The starting design was a 68-residue minibinder that lay with its third strand paired against a stretch near the C-terminus of its target, a GIY-YIG nuclease family protein from a Candidatus Aenigmatarchaeota archaeon.

Starting design: MKPVDFARLKKSLREEIEKKIRENNKSEFEFLVEYKGRIFKVKVDKVDGYYIILVFVPSPLPEDFEPV

Target: MNGVYVLVIKLNSDKSFIVGSLGKLEFRKGFYCYVGSAIGNITIENRCKRHLMKNKKMKWHIDYLRKEAEIVGIVAIPSKKKIECKVARKILKKADSFILKFGSSDCNCNSHLFYFKNRKSLSKLSPIFSKGIQIFSKAL

In silico complex, binder last:
């Protein structure tokens, strides 16, 4: 299916590492939400499959964070329209902070990576997530 | 067909789907499941011990048939 997806990512400790052309960035312990899209011949499920893989050729800013952190959820928002920036702006209004220019080379948004200090803060996204489809499982 | 949350399906349907996933050794597959006279399509990706599970239901849904 085509549309927008949100990766929910948990970082278990404060870390610093290089993120491609953004250079060395500092990440606080907590939760991060990454907003991505799958349009045309690209499906949400295939794009998210790649994000789950730790061992891959580094291509995007999110790949550097993925190496250091755990994906704990994936929410799909199916759409034929380009709603990535709209979703990112809605998440920004609820976030504790964001990582400037992270993953935003393809749009006019300030960022596609948003920080939430704890689960209580992350729960502010429940209205957005409840309209989506949870497509991720760690165990059966 | 309309996608639905796997985790919100009725327990008996969810458990049947989980069994079929565990029995399949492929990393990418799909199958059909009949539930209350309707055919559900399930698409699965197994990646590094994690799962992407998509469940598609007929659209429109009958009024007496809702996932829980």
């Amino acid at each position: 299916m085509n549309g927008v997806y949100v990766l929910v990512i948990k970082l278990n400790s404060d870390k610093s590492f290089i993120v491609g052309s953004l250079g060395k960035l500092e990440f606080r312990k907590g939760f991060y939400c990454y907003v991505g899209s799958a349009i045309g011949n690209i499906t949400i499920e295939n794009r998210c499959k790649r994000h789950l893989m730790k061992n891959k050729k580094m291509k995007w800013h999110i790949d550097y964070l993925r190496k250091e952190a755990e994906i704990v959820g994936i929410v799909a928002i199916p759409s034929k329209k380009k709603i990535e920036c709209k979703v990112a702006r809605k998440i920004l209004k609820k976030a504790d902070s964001f990582i400037l220019k992270f993953g935003s080379s393809d749009c006019n948004c300030n960022s596609h990576l948003f920080y939430f200090k704890n689960r209580k803060s992350l729960s502010k996204l429940s209205p957005i997530f409840s309209k989506g489809i949870q497509i991720f499982s760690k165990a059966l | 067909m309309k996608p639905v949350d796997f985790a919100r399906l009725k327990k008996s349907l969810r458990e049947e789907i989980e069994k079929k996933i565990r029995e399949n050794n492929k990393s990418e597959f799909e199958f059909l499941v009949e539930y209350k006279g309707r055919i559900f399509k399930v698409k699965v990706d197994k990646v590094d011990g994690y799962y992407i599970i998509l469940v598609f239901v007929p659209s429109p849904l009958p009024e007496d048939f809702e996932p829980v």

Binder Tyr51 and Ile53 made backbone hydrogen bonds with target Ser137 and Ile135, while binder Ile52 and Val47 rested against the helix carrying target Leu52. Binder Glu28 and Asp45 formed salt bridges with target Lys49, as did binder Lys43 with target Glu45. All structures and changes in binding here were computed, not measured. Each round altered the binder of the incumbent, the best design so far, and was compared with it.

Round 1 put tyrosine in place of Asp5, phenylalanine in place of Arg22 and valine in place of Lys43, which was predicted to impair binding severely. No reliable complex emerged. Valine could not keep the salt bridge to target Glu45, though any of the three substitutions may have been responsible.

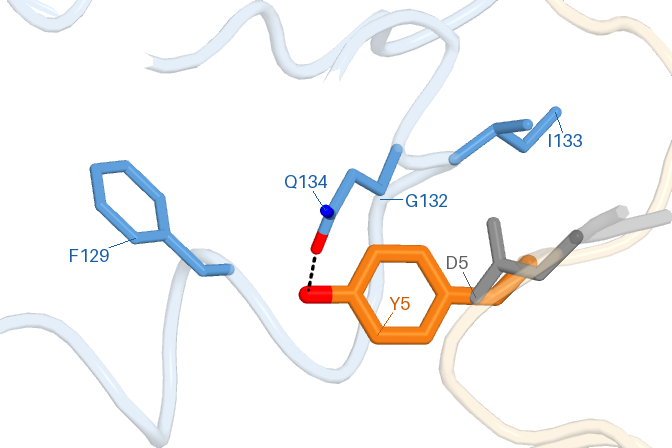
Tyrosine in place of Asp5 near target Ile133 and Gln134, with the old side chain gray, the new one orange and target residues blue. Each close-up shows one of several predicted models, with close polar atoms joined by dashes; some don't hold up in repeat predictions, and the text doesn't count them.

In round 2, asparagine in place of Asp5, alanine in place of Val47 and phenylalanine in place of Ile52 were expected to weaken the complex greatly. The binder's position became uncertain. Val47 and Ile52 had both leaned on target Lys49 and Leu52, so shrinking one and enlarging the other may have spoiled that fit.

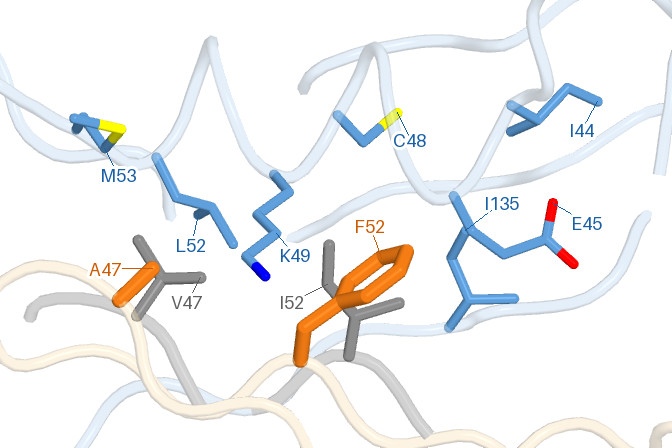
Phenylalanine in place of Ile52 and alanine in place of Val47, by target Cys48, Lys49, Leu52 and Met53.

The round 3 variant, with proline in place of Asp5, glutamate in place of Arg22 and lysine in place of Tyr51, was dropped, with far worse predicted binding. It could not be placed with confidence. The ring that had covered target Ser137 and Leu140 was gone, one possible cause among several.

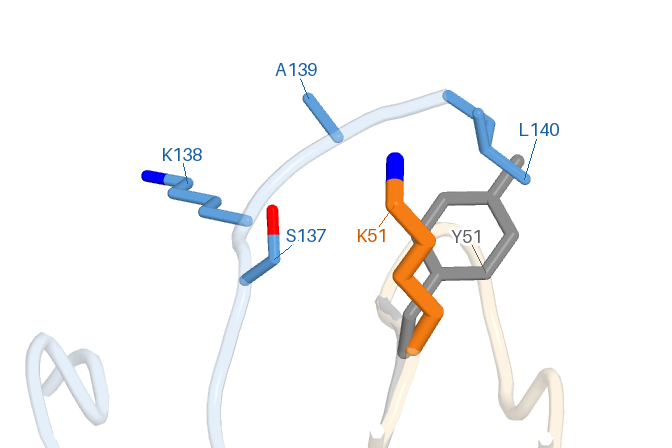
Lysine in place of Tyr51, beside target Ser137 to Leu140.

In round 4, phenylalanine in place of Asp5, serine in place of Glu28 and leucine in place of Val33 probably hurt modelled binding badly. No dependable arrangement was found. Serine gave up the charge that had paired with target Lys49, and Val33, lacking steady target contact, could have mattered through the fold.

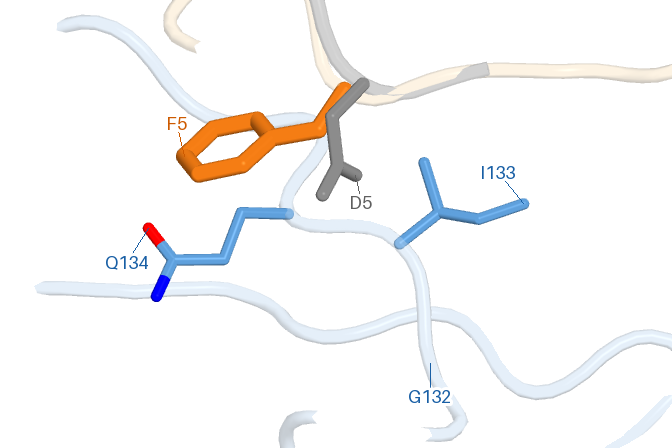
Phenylalanine in place of Asp5, near target Gly132, Ile133 and Gln134.

Round 5 brought glutamine in place of Glu28, serine in place of Asp48 and leucine in place of Tyr51, together expected to weaken the complex. Neutral Gln28 only grazed target Asn46 and Lys49, and the lost salt bridge may explain the decline. Leu51 kept the strand pairing and binder Gly49 gained a backbone hydrogen bond to target Ala139, evidently without compensating.

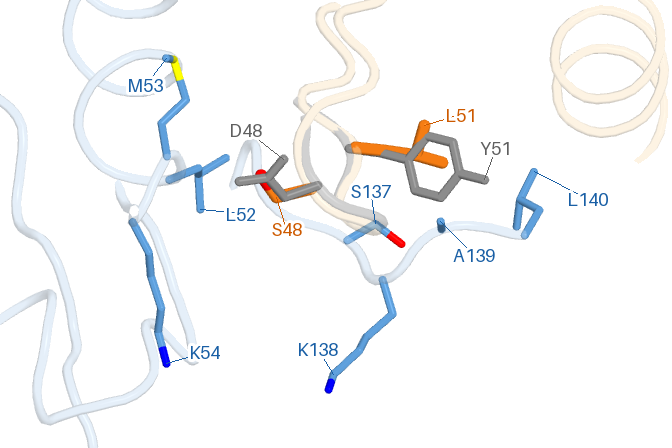
Leucine in place of Tyr51 and serine in place of Asp48, with target Leu52 to Lys54 and Ser137 to Leu140.

Round 6's variant had tyrosine in place of Ile21, alanine in place of Val47 and phenylalanine in place of Leu54; predicted to bind much worse, it was discarded. Its placement was unresolved. Ile21 had touched target Leu140, and Leu54 had met target Met1, Glu45 and Ile135, where rings may have been too bulky.

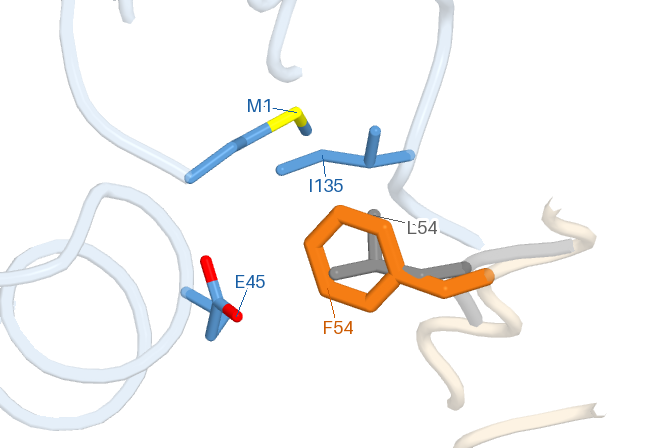
Phenylalanine in place of Leu54, overlaid on the earlier pose by target Met1, Glu45 and Ile135.

Lysine in place of Phe29, tyrosine in place of Ile52 and phenylalanine in place of Leu54 cost round 7 a great deal of predicted affinity. No trustworthy complex resulted. Two adjacent rings may have crowded target Ile135, or losing Phe29, which had no steady target contact, may have unsettled the fold.

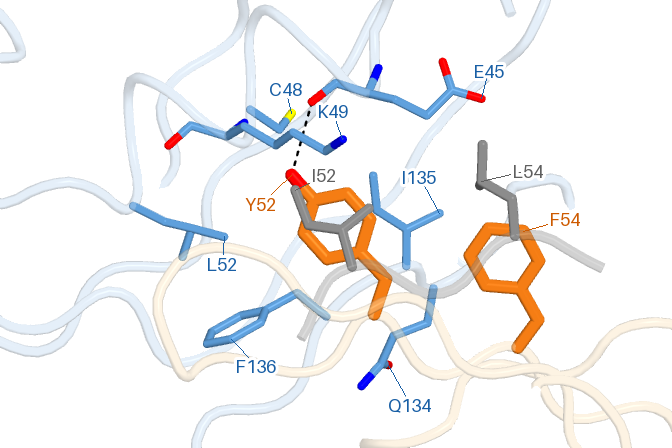
Tyrosine in place of Ile52 and phenylalanine in place of Leu54, near target Glu45, Leu52 and Ile135.

In round 8, lysine in place of Asp5, arginine in place of Glu18 and leucine in place of Tyr50 were expected to strengthen the complex, and the variant became the incumbent. Lys5 hydrogen-bonded to the backbone of target Ser130, whereas aspartate had bonded to that of Gln134. Arg18 settled against target Leu140, which glutamate had only brushed. Leu50 kept tyrosine's contacts with target Leu52, Phe136 and Lys138. No substitution could be credited individually.

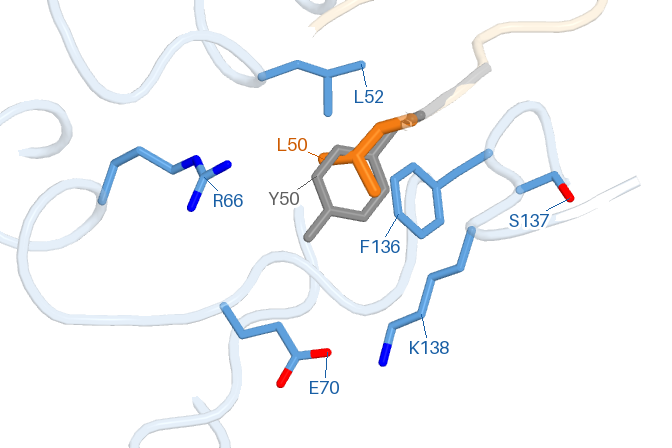
Leucine in place of Tyr50, among target Leu52, Arg66, Phe136 and Lys138.

The round 9 variant, with alanine in place of Ile21, valine in place of Ile52 and phenylalanine in place of Leu54, was set aside for far poorer predicted binding. It found no convincing position. The two smaller side chains may have left gaps against target Leu140 and Leu52, and the ring at 54 was again a suspect.

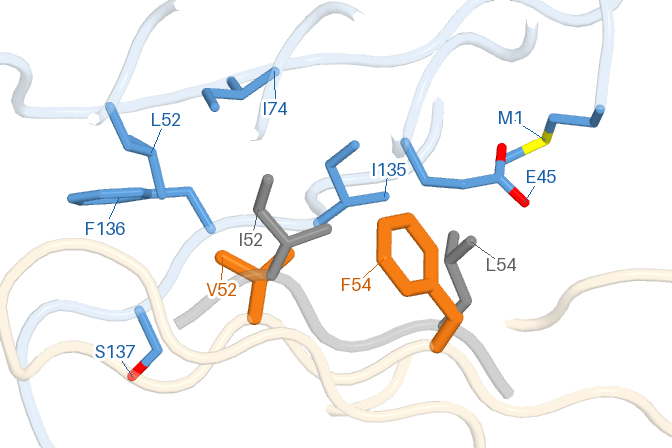
Valine in place of Ile52 and phenylalanine in place of Leu54, overlaid on the earlier pose near target Met1, Leu52 and Ile135.

In round 10, isoleucine in place of Tyr51, leucine in place of Ile52 and valine in place of Ile53 were computed to damage binding heavily. The docking became unreliable. All three were hydrophobic and lay in the strand paired with target Ile135 and Ser137, suggesting that shape mattered there as well as greasiness.

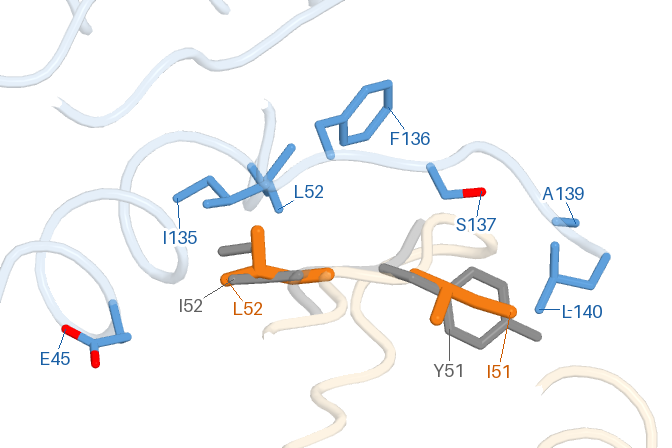
Leucine in place of Ile52 and isoleucine in place of Tyr51, near target Leu52, Ile135, Ser137 and Leu140.

Round 11 tested only tyrosine in place of Asp45, which was expected to strengthen the complex and was carried forward. The salt bridge with target Lys49 disappeared, but the ring lay against both that lysine and target Glu45, and binder Tyr51 gained contact with target Ala139. Covering the carbon stems of these charged residues apparently outweighed the ion pair, perhaps because binder Glu28 still balanced the lysine.

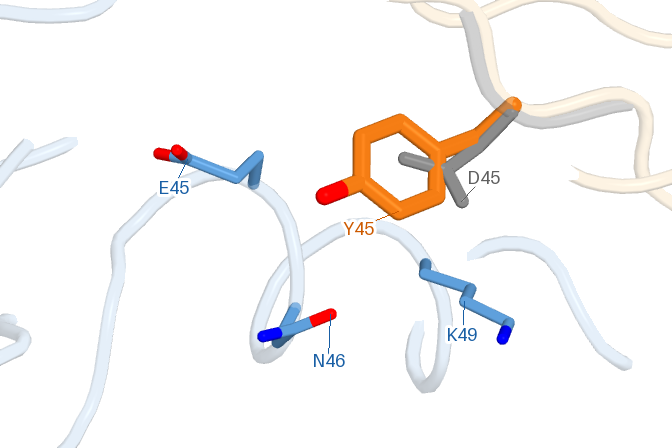
Tyrosine in place of Asp45, beside target Glu45, Asn46 and Lys49.

Round 12's variant carried lysine in place of Arg8, alanine in place of Val47 and lysine in place of Leu50, and was dropped as a much weaker predicted binder. No clear binding mode remained. Val47 and Leu50 had both covered target Leu52, a hydrophobic surface that a methyl group and a charged side chain would plausibly suit less well.

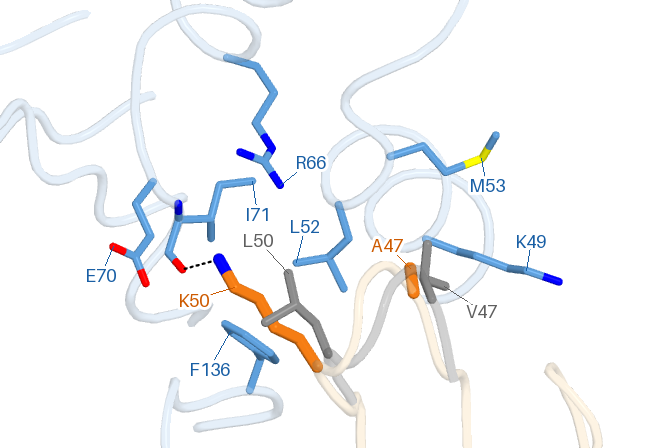
Lysine in place of Leu50 and alanine in place of Val47, near target Leu52, Met53, Arg66 and Phe136.

In round 13, tryptophan in place of Ile53, aspartate in place of Pro58 and serine in place of Leu61 were predicted to improve binding, and all were kept. Trp53 retained the backbone bond to target Ile135 and spread its ring over target Ser137 and Leu140. Binder Tyr51 gained target Lys138, although binder Lys5 lost target Ile133 and binder Ile52 lost target Lys49. Positions 58 and 61 had no steady target contact before or after, making tryptophan the likeliest contributor, though it was never tested alone.

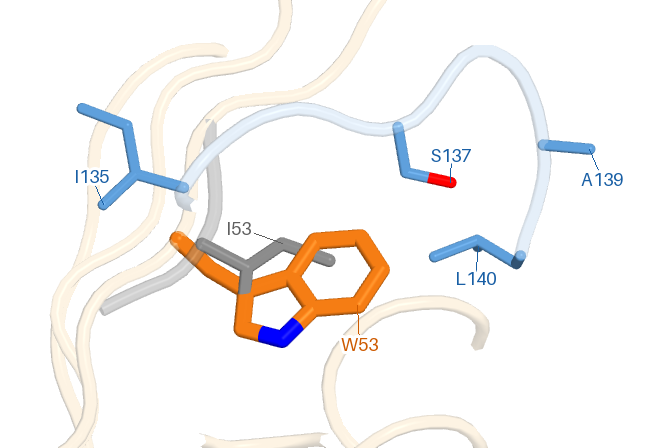
Tryptophan in place of Ile53, with target Ile135, Ser137, Ala139 and Leu140.

Alanine in place of Ile52, the sole substitution of round 14, was expected to weaken the complex sharply. Isoleucine had nestled among target Cys48, Leu52, Ile74 and Ile135, whereas alanine only skimmed target Leu52, Ile135 and Phe136. It presumably left a hydrophobic hollow unfilled.

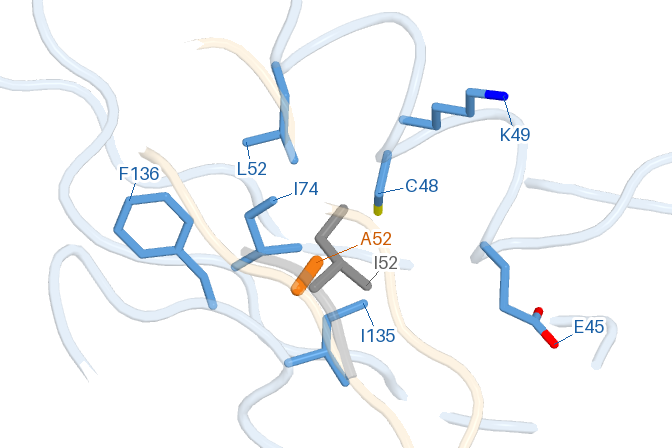
Alanine in place of Ile52, among target Cys48, Leu52, Ile74 and Ile135.

The round 15 variant, arginine in place of Leu54, was rejected, its predicted binding far worse. It could not be docked reliably. Leucine had fitted against target Met1 and Glu45, and the site seemed to prefer that compact shape even over a charge complementary to the glutamate.

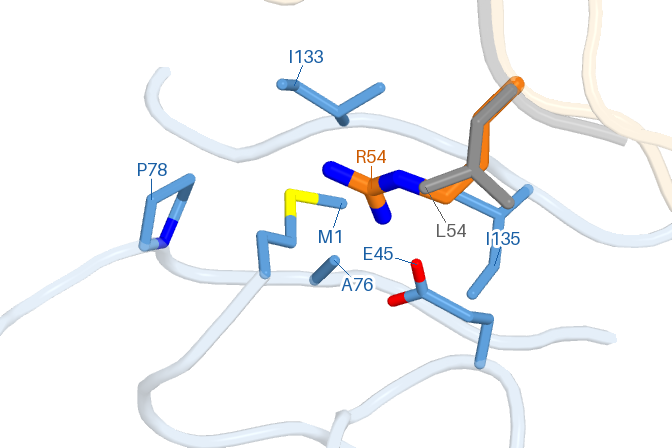
Arginine in place of Leu54, overlaid on the earlier pose near target Met1, Glu45 and Ile135.

Round 16 put leucine in place of each of Pro3, Lys5 and Lys43, which was predicted to reduce affinity steeply. Leu3 kept proline's contacts with target Met1 and Ile133. Leu5 met target Ile133 and Gln134 but lacked the bond to Ser130, and Leu43 could not bridge to target Glu45. The missing polar links were plausible causes, and binder Tyr51 also lost target Lys138.

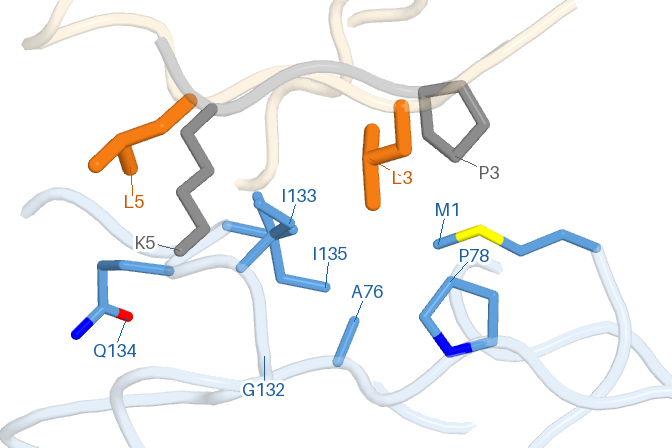
Leucine in place of both Pro3 and Lys5, near target Met1, Ile133 and Gln134.

In round 17, glutamate in place of Pro3, serine in place of Lys5 and arginine in place of Lys43 were expected to leave the complex much weaker. Glu3 kept proline's neighbours, but Ser5 bonded to target Gln134 instead of Ser130, and Arg43, despite its charge, lost target Glu45. Binder Ile52 traded target Ile74 for Lys49, hinting at a shifted fit.

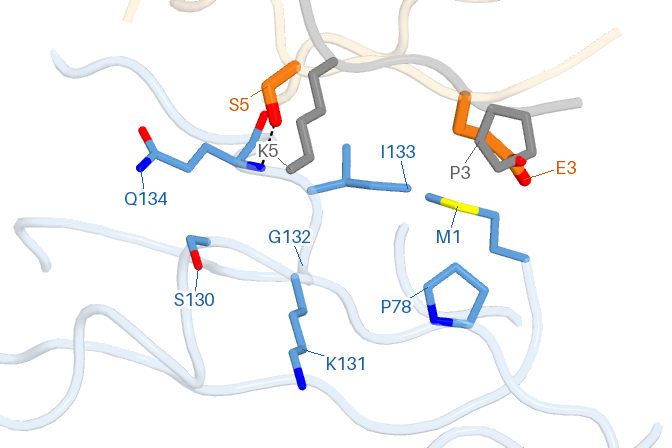
Glutamate in place of Pro3 and serine in place of Lys5, near target Met1, Ser130, Ile133 and Gln134.

The round 18 variant, with tryptophan in place of Lys5, was dropped for far weaker predicted binding. The ring lay against target Gln134, and the hydrogen bond to target Ser130 vanished. The effect seemed to spread: binder Lys43 lost its salt bridge and Tyr51 lost target Lys138, while binder Ile52 regained target Lys49.

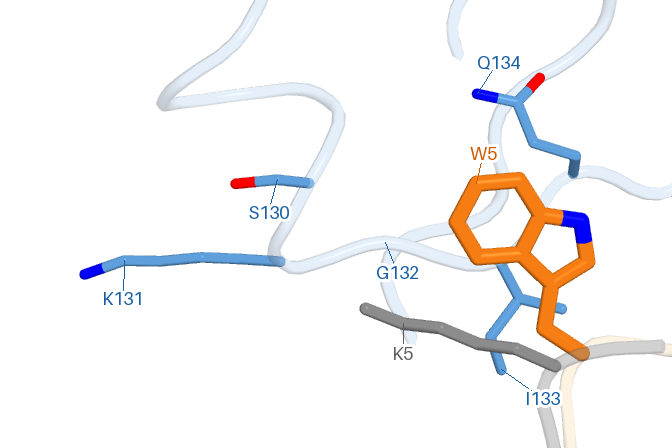
Tryptophan in place of Lys5, beside target Ser130 to Gln134.

In round 19, alanine in place of Arg22, glycine in place of Tyr45 and tyrosine in place of Gly49 greatly impaired modelled binding. No credible complex formed. The side chains that had covered target Leu140, Glu45 and Lys49 at positions 22 and 45 were stripped away, and tyrosine may have strained a loop suited to glycine.

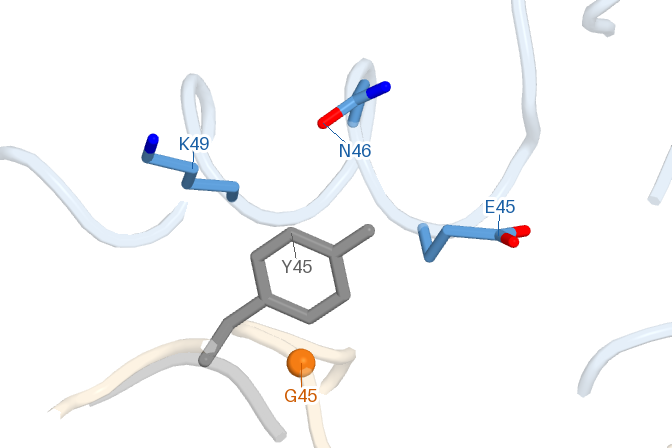
Glycine in place of Tyr45, overlaid on the earlier pose by target Glu45, Asn46 and Lys49.

The best design overall came from round 13 and carried Lys5, Arg18, Tyr45, Leu50, Trp53, Asp58 and Ser61. It was predicted to bind far better than the start, through a confidently modelled interface.

Final design: MKPVKFARLKKSLREEIRKKIRENNKSEFEFLVEYKGRIFKVKVYKVDGLYIWLVFVDSPSPEDFEPV

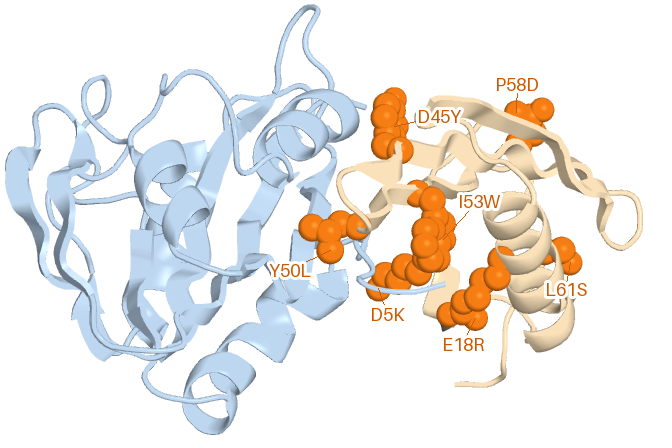
The whole final complex, with the target pale blue, the binder pale orange and side chains that differ from the start as orange spheres.

The predictions favored a binder strand paired with target Ile135 and Ser137, with isoleucine at binder position 52 filling the hydrophobic hollow and leucine at 54 against target Met1. The best design covered target Leu52 with Val47 and Leu50, and target Leu140 with Ile21, Arg22 and the rings of Tyr51 and Trp53. At target Glu45 and Lys49, the predictions preferred tyrosine to aspartate at binder position 45, with Lys43 and Glu28 keeping their salt bridges. Lysine at position 5, reaching the backbone of target Ser130, also fared well.

The clearest things to avoid were alanine at binder position 52, arginine at 54 and tryptophan at 5, each strongly disfavored on its own. Other replacements at 52, phenylalanine at 54, alanine at 47 and replacements of Glu28 or Lys43 were disfavored only in combinations, so the case against each was less certain.